# Minibinder variants against a Rathayibacter single-stranded DNA-binding protein

A methionine sat at the centre of the binding site on the target, single-stranded DNA-binding protein from Rathayibacter. Its side chain lay under a helix of the 81-residue minibinder, while its backbone paired with a binder strand.

Target sequence: MLLTMMTGWVVGAPEPLDPRTDAGRVVFSCLIEQPDGADAVVYAICGGHAAITTLATVRVGDLVSVSGTARLLSAPGSGDRAWVTVEIEAAETTVLVSRPVAVA

Starting binder: QTVIAWLKSLGNEEAVERDENHVRRFFKFLKRVFGVEYSDEEIEEIIKEMEEKGVHIAVDEEGKVVGLTLEEVPAALAAAQ

The two are predicted to dock like this:
């Protein structure tokens, strides 16, 4: 089991994960920037009260810190060139900076 | 320049404090779940590394930091399986 904390920009708005499989869970996605330029998108999944709070407070464009249990997802037969996706389960999220209101 | 260093350069002390408080909550959670204790000095060192290098924290069941970059996290997960 691996626990992780990452900081990034919200690029996918929070939405219900799938009522058919897991009612009450919410997923959103973050762009994680790295100084060497190797950006990646990760997913955060939360349930219960955290899901309610996330739906109410997390918006696209926010800068957030997210922590939880890391899970690796990869496409079948993908070898060394596949997309590797990290999911952060049981996510705890802190909004560091709210999306700025545009100043034209 | 990292996101946290950028926030400091803008003088956004509240955003920096929110991130540091999240880090502290994360280490309290690690202590609760893995039973590993971290000194305030160790936590401050990790906070500095996050500011300087833009690294991400990944901690295994023994409480050891095993990945500080996004590339290191998938490798650590594959090895743990």

That methionine was target Met5. The binder's second helix covered it along with target Leu3, Ser65, Ser67, Thr94 and Leu96. Binder Ile57 and Val59 made the strand pairing, and the fourth helix rested against target residues including Leu2, Met6 and Val84. Every structure, gain, loss and tie described here was a computational estimate, not a measurement.

## 1. R18D and F29I

Given R18D and F29I, predicted binding dropped far below that of the start. Binder Arg18 had lain against target Leu96 and hydrogen-bonded to its backbone, which a short, acidic aspartate could hardly reproduce. Binder Phe29 had covered target Leu3. The variant could not be placed reliably, and neither edit could be blamed alone.

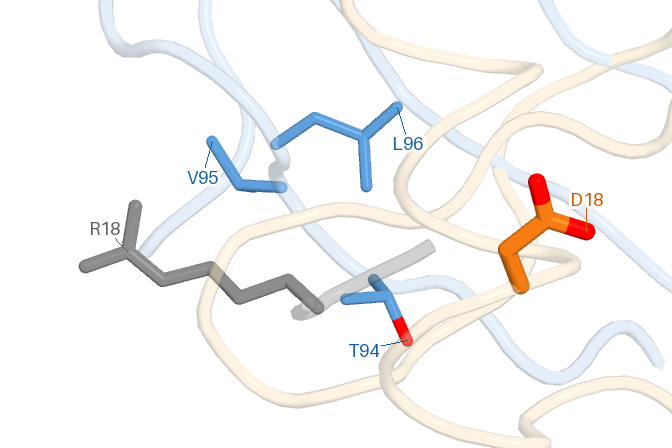
R18D overlaid on the earlier pose near target Thr94, Val95 and Leu96, with the old side chain gray, the new one orange and target residues blue. Here and below, any dashes link polar atoms that lie close in one sampled model; the text goes by what most predictions agree on, which may be fewer bonds.

## 2. A15I

With A15I, the binder was expected to bind much less tightly than the start. Binder Ala15 had rested against target Leu96, and the variant gave no dependable complex. A bulkier, β-branched side chain may have fitted poorly at this point in the helix.

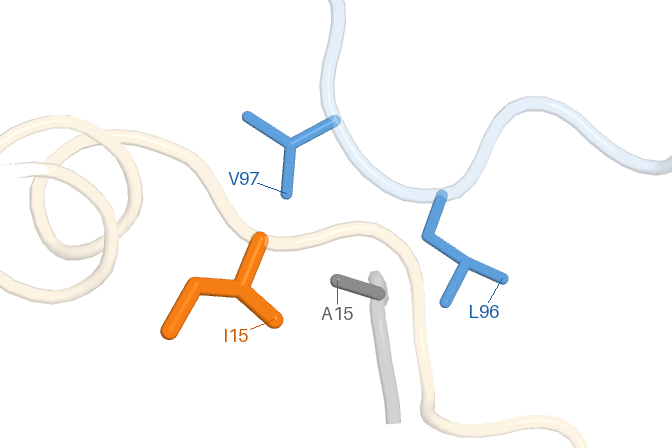
A15I overlaid on the earlier pose, beside target Leu96 and Val97.

## 3. V55D

Relative to the running best, V55D made a better predicted binder and was carried forward. Binder Val55, in a loop, had made no lasting target contact. Asp55 touched target Thr7 and hydrogen-bonded to it through its own backbone, so the benefit may have come from the loop's shape more than its charge. Binder Arg25 also gained a salt bridge to target Glu92, although hydrogen bonds to target Thr4 and Met1 were lost.

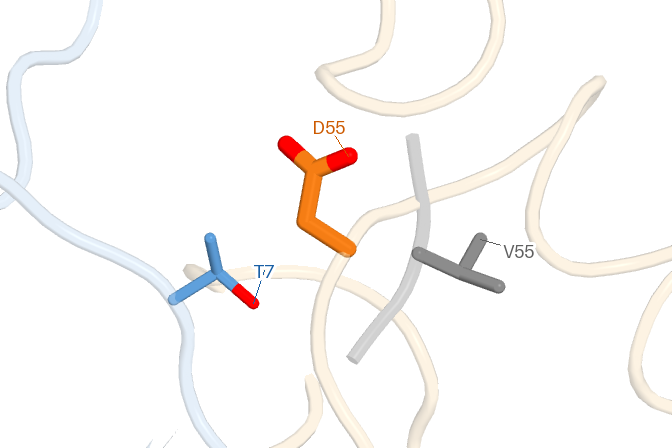
V55D beside target Thr7, with the old binder overlaid on the new pose.

## 4. L30I

Were L30I adopted, the target was predicted to be held more weakly. Both side chains touched target Leu3, so the local contact did not explain the loss. Some contacts formed elsewhere, but binder Trp6 left target Trp9 and binder Arg18 let go of target Leu96. Branching near the backbone may have altered how the helix sat.

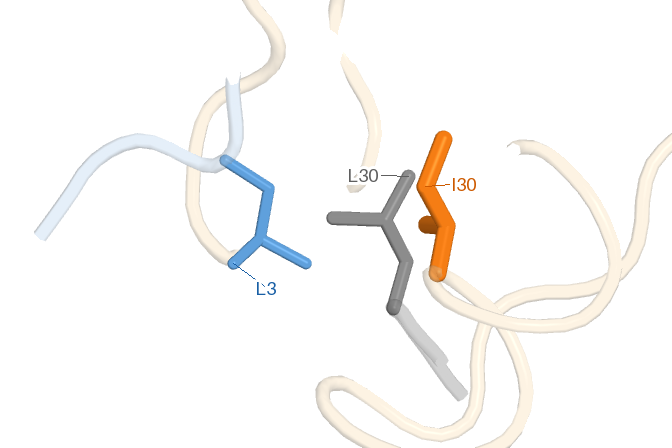
L30I next to target Leu3.

## 5. H56Q and A76L

Against the running best, H56Q with A76L likely lost on predicted binding. Binder His56 had touched target Met6, Thr7 and Ile32 and hydrogen-bonded to the Thr7 backbone. Glutamine kept Met6 but bonded to target Gln34, and the binder shifted, losing its Trp6 and Arg18 contacts. Binder position 76 only grazed target Leu2 with either side chain. The missing ring was a plausible cause, though the edits were not separated.

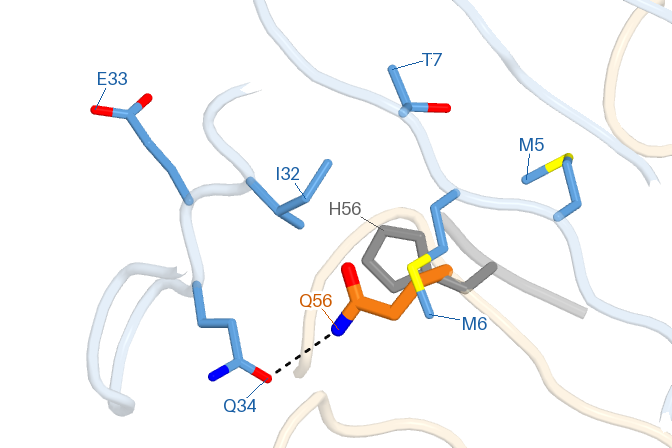
H56Q among target Met5, Met6, Thr7, Ile32, Glu33 and Gln34.

## 6. D60F

Computed binding fell steeply with D60F. Binder Asp60 had only brushed target Met1 and Leu2, whereas Phe60 paired its backbone with target Leu3. Neighbouring hydrogen bonds rearranged, and binder Ile57 lost its pairing with target Met5. This suggested that an aromatic residue in the loop had pulled the strand into a less favorable register.

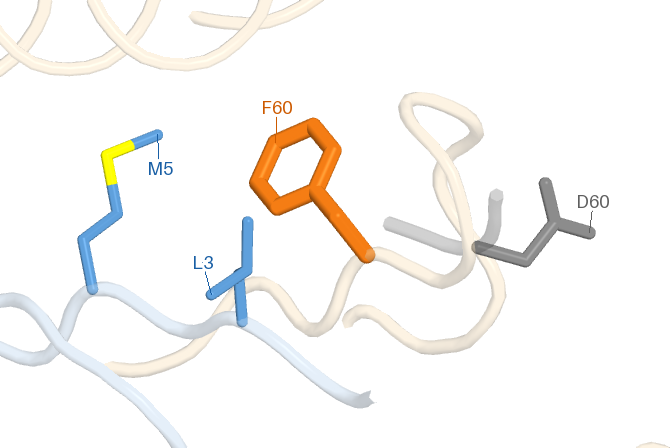
D60F near target Leu3 and Met5, with the old binder overlaid on the new pose.

## 7. H56D

With H56D, the binder was expected to bind less tightly. Binder Asp56 kept the contact with target Met6 and the bond to the target Thr7 backbone. Like glutamine, however, it gave up target Ile32 and bonded to target Gln34, and the pose shifted at the expense of binder Trp6 and Arg18. Hydrogen bonding apparently could not replace the packing of histidine's flat ring.

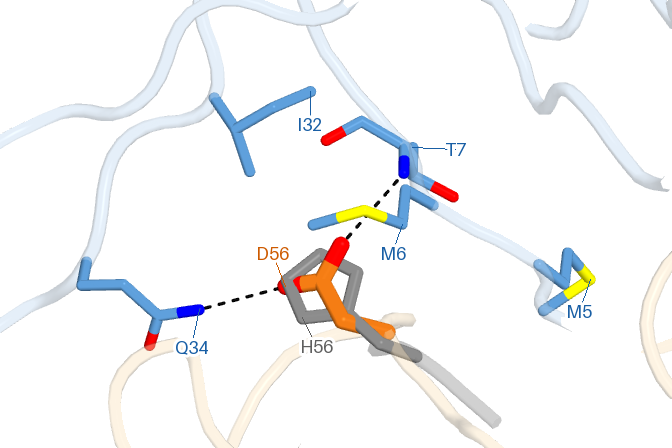
H56D among target Met5, Met6, Thr7, Ile32 and Gln34.

## 8. D55F and I57W

Relative to the running best, D55F and I57W made a far poorer predicted binder. Binder Asp55 had bonded to target Thr7, and binder Ile57 had both paired with and leaned on target Met5. No trustworthy arrangement emerged for the variant. Either large ring might have disturbed the strand or the loop leading into it.

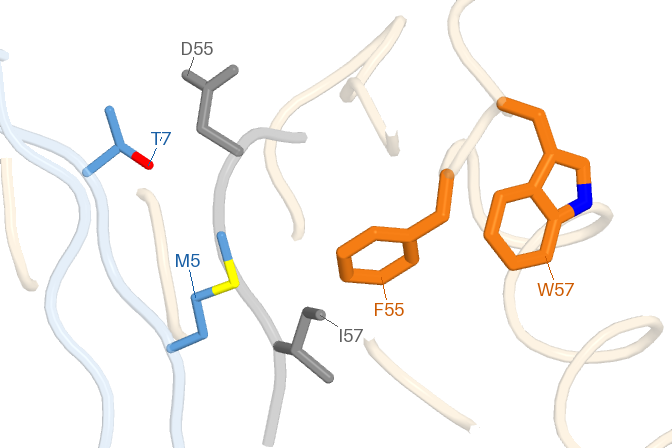
D55F and I57W overlaid on the earlier pose, near target Met5 and Thr7.

## 9. D19I and P74L

With D19I and P74L adopted, the target was predicted to be held more tightly, and both joined V55D in the running best. Binder Asp19 had hydrogen-bonded to target Ser65. Ile19 instead reached target Met5 while keeping target Leu96, a sensible match for two nonpolar neighbours, and binder His22 took over the Ser65 bond. Binder Leu74 touched target Val84, as proline had, and may have steadied its helix. The credit could not be divided.

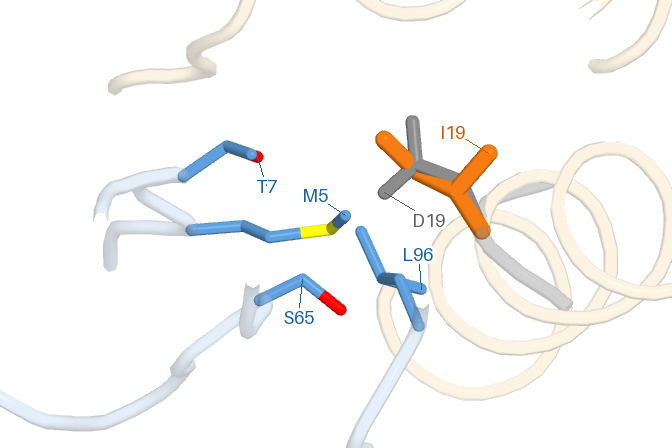
D19I among target Met5, Thr7, Ser65 and Leu96.

## 10. V23I and F26Q

Against the running best, V23I with F26Q likely lost heavily on modelled binding. Binder Phe26 had spread across target Leu3, Thr4, Met5 and Ser67. Glutamine kept only Ser67 and added a hydrogen bond to target Glu92. Binder position 23 stayed on target Met5. Uncovering the nonpolar patch seemed the likelier cause, though V23I could have contributed.

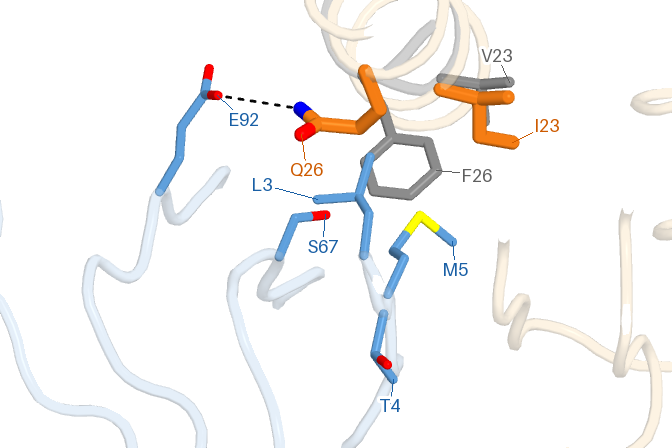
F26Q and V23I with target Leu3, Thr4, Met5, Ser67 and Glu92.

## 11. F29W

Given F29W, predicted binding stayed level, and the edit was not kept. Binder Trp29 retained phenylalanine's contact with target Leu3 and extended to target Gly68 and Ala91, while binder Ile19 slipped off target Met5. The larger ring had room but brought no evident net benefit.

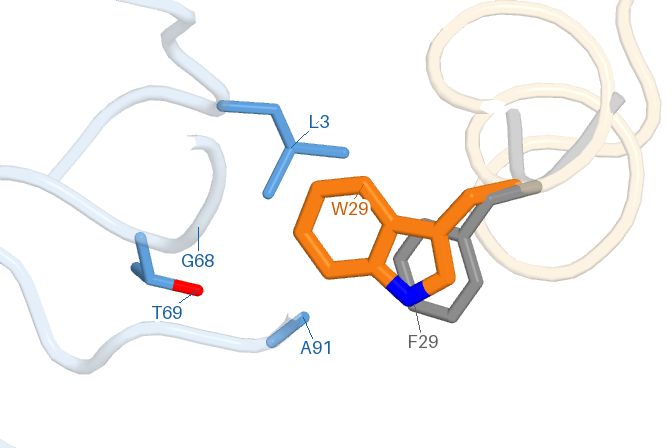
F29W beside target Leu3, Gly68, Thr69 and Ala91.

## 12. A15M and H22S

With A15M and H22S, the binder was expected to bind less tightly. Binder His22 had lain against target Met5 and hydrogen-bonded to target Ser65, Ser67 and Thr94. Serine hardly reached that surface. Binder Met15 made fuller contact with target Val97 than alanine had. Losing the bonds to the hydroxyl cluster probably mattered most, although neither edit was tested alone.

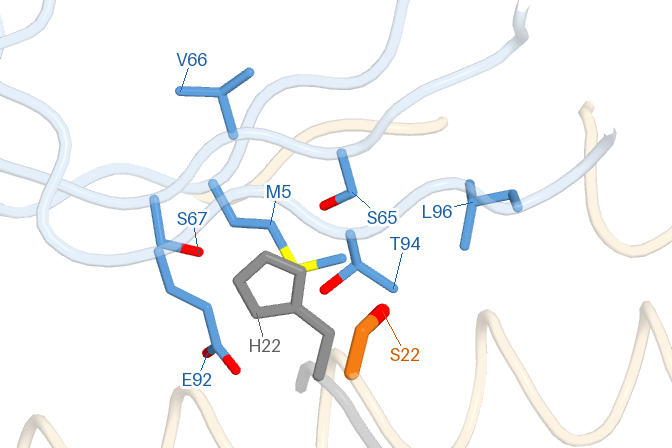
H22S among target Met5, Ser65, Val66, Ser67, Glu92, Thr94 and Leu96.

## 13. L70Y and L77V

Relative to the running best, L70Y and L77V made an equivalent predicted binder and were set aside. Binder Tyr70 kept leucine's contacts with target Ile32, Gln34 and Ala40, added Met6 and Val42, and hydrogen-bonded to Thr85. Binder Val77 added target Arg71 and Leu72. Contacts lost by binder Leu30, Ala80 and Gln81 may have offset these additions.

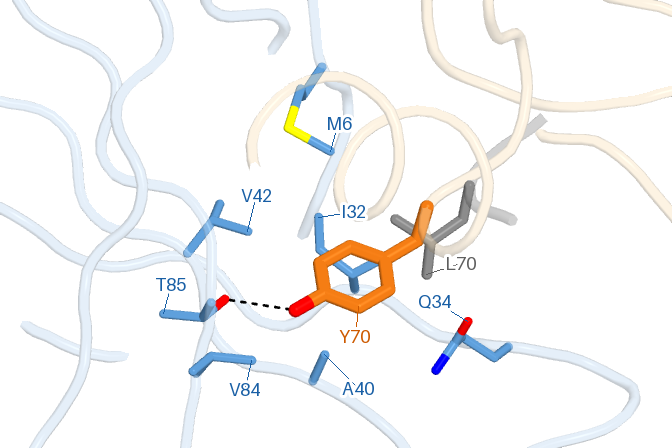
L70Y among target Met6, Ile32, Gln34, Ala40, Val42, Val84 and Thr85.

## 14. V59I

Were V59I adopted, the target was predicted to be held about equally tightly, so valine stayed. Binder Ile59 preserved the backbone pairing with target Leu3 and added packing against it, while binder Ile19 lost target Met5. The extra methyl group appeared to be merely tolerated.

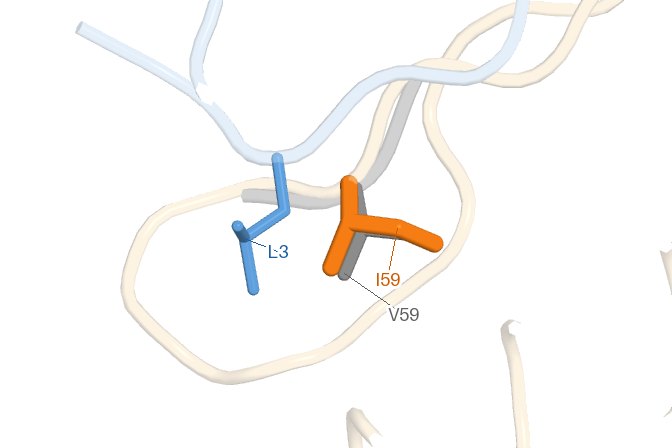
V59I next to target Leu3.

## 15. I19Y and L70W

Against the running best, I19Y with L70W likely tied on computed binding and was not carried forward. Binder Tyr19 kept target Met5 and Leu96, reached Ser65 and hydrogen-bonded to Thr7. Binder Trp70 added target Met6 and Val86, but binder Val73 lost Met6. Both sites accommodated aromatic rings, perhaps partly by trading one contact for another.

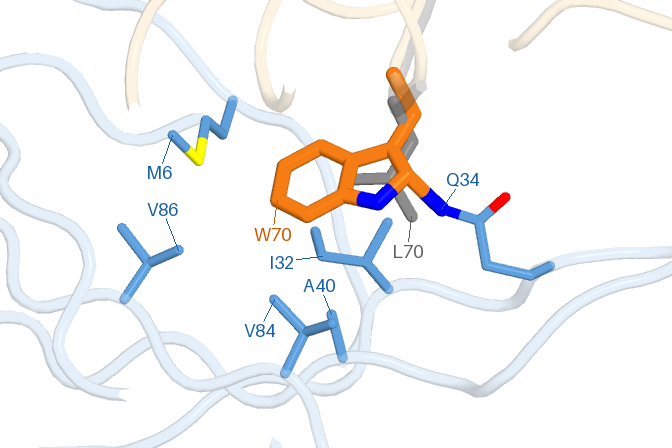
L70W among target Met6, Ile32, Gln34, Ala40, Val84 and Val86.

## 16. F34S and V59M

Modelled binding held level with F34S and V59M, leaving the running best unchanged. Binder Ser34 lost phenylalanine's contact with target Leu3, and binder Met59 only skimmed target Leu2 and Leu3, without valine's backbone bond. New contacts from binder Glu61, Val73 and Leu77 may have compensated, or this edge of the interface may have contributed little.

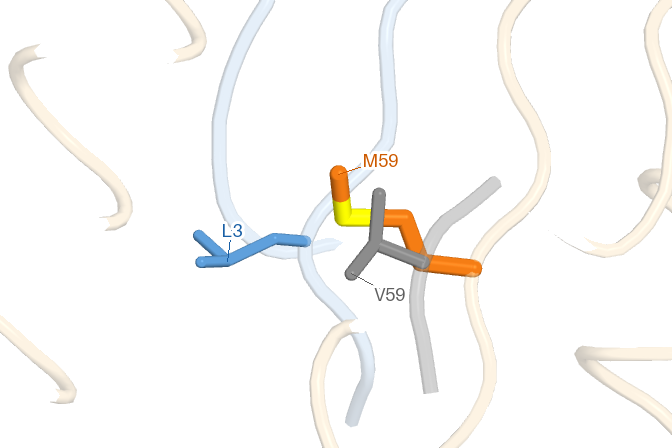
V59M beside target Leu3.

## 17. F34S and A76V

With F34S and A76V, the binder was expected to bind about as tightly, and neither edit was kept. Binder Ser34 again left target Leu3, while binder Val76 settled against target Leu2, which alanine had scarcely reached. The binder strand lost a hydrogen bond to target Leu3 and gained one to Thr4. A second tie involving F34S suggested that the ring was dispensable.

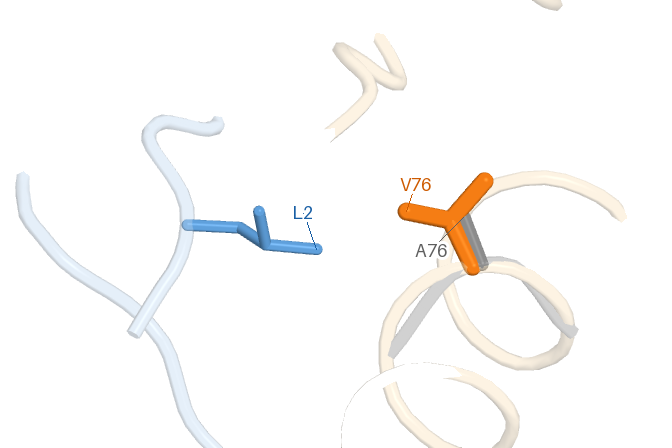
A76V next to target Leu2.

## 18. V23E and V59Y

Relative to the running best, V23E and V59Y made a much poorer predicted binder. Binder Glu23 still touched target Met5, and binder Tyr59 still paired with target Leu3, so the contacts did not explain the drop. A charge against methionine could have been costly, but tyrosine's bulk could not be ruled out.

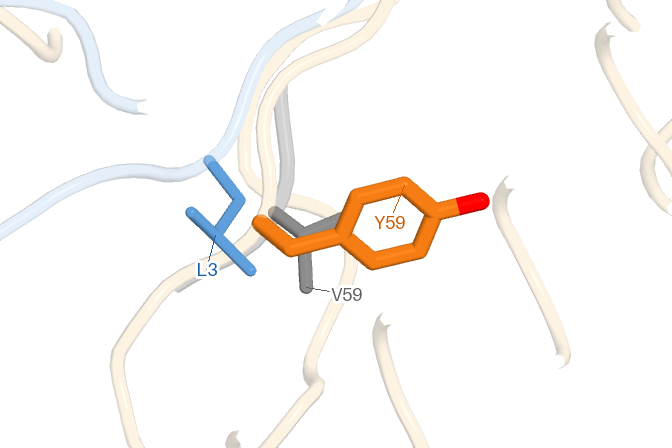
V59Y beside target Leu3.

## The overall best

The design from trial 9, carrying D19I, V55D and P74L, finished as the best and was predicted to bind far better than the start.

Final binder: QTVIAWLKSLGNEEAVERIENHVRRFFKFLKRVFGVEYSDEEIEEIIKEMEEKGDHIAVDEEGKVVGLTLEEVLAALAAAQ

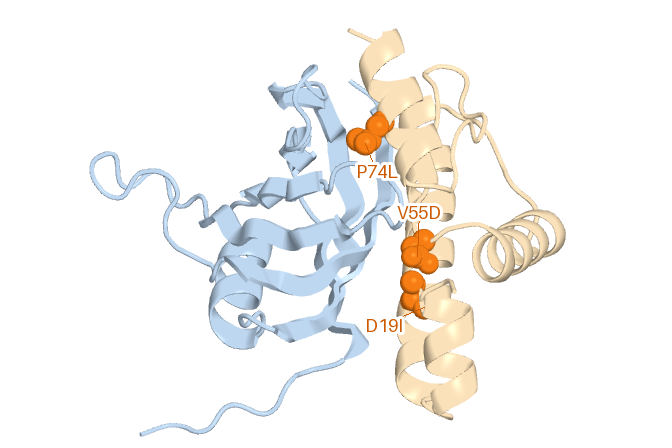
The final complex, with the target pale blue, the binder pale orange and side chains that differ from the start as orange spheres.

## What this target wants from a binder

The predictions favored nonpolar cover over target Leu3 and Met5, supplied by binder Ile19, Val23, Phe26 and Leu30. Beside that patch, they favored binder His22 among the hydroxyls of target Ser65, Ser67 and Thr94, with binder Arg18 reaching the target Leu96 backbone. Along the target's first strand, the preferred arrangement had binder Asp55 at Thr7, the ring of binder His56 against Met6 and Ile32, and binder Ile57 paired with Met5. Nonpolar residues on the binder's fourth helix, including Leu74, completed the interface.

Single edits argued against isoleucine at binder positions 15 and 30, aspartate at 56 and phenylalanine at 60. Paired edits argued, less certainly, against acids at 18 and 23, serine at 22, glutamine at 26 and large rings at 55 and 57. Binder positions 29, 34, 59, 70, 76 and 77 tolerated some substitutions, but extra contacts there brought no predicted gain. Overall, the predictions favored side chains that matched the local chemistry while preserving the seating of the helix and the register of the strand.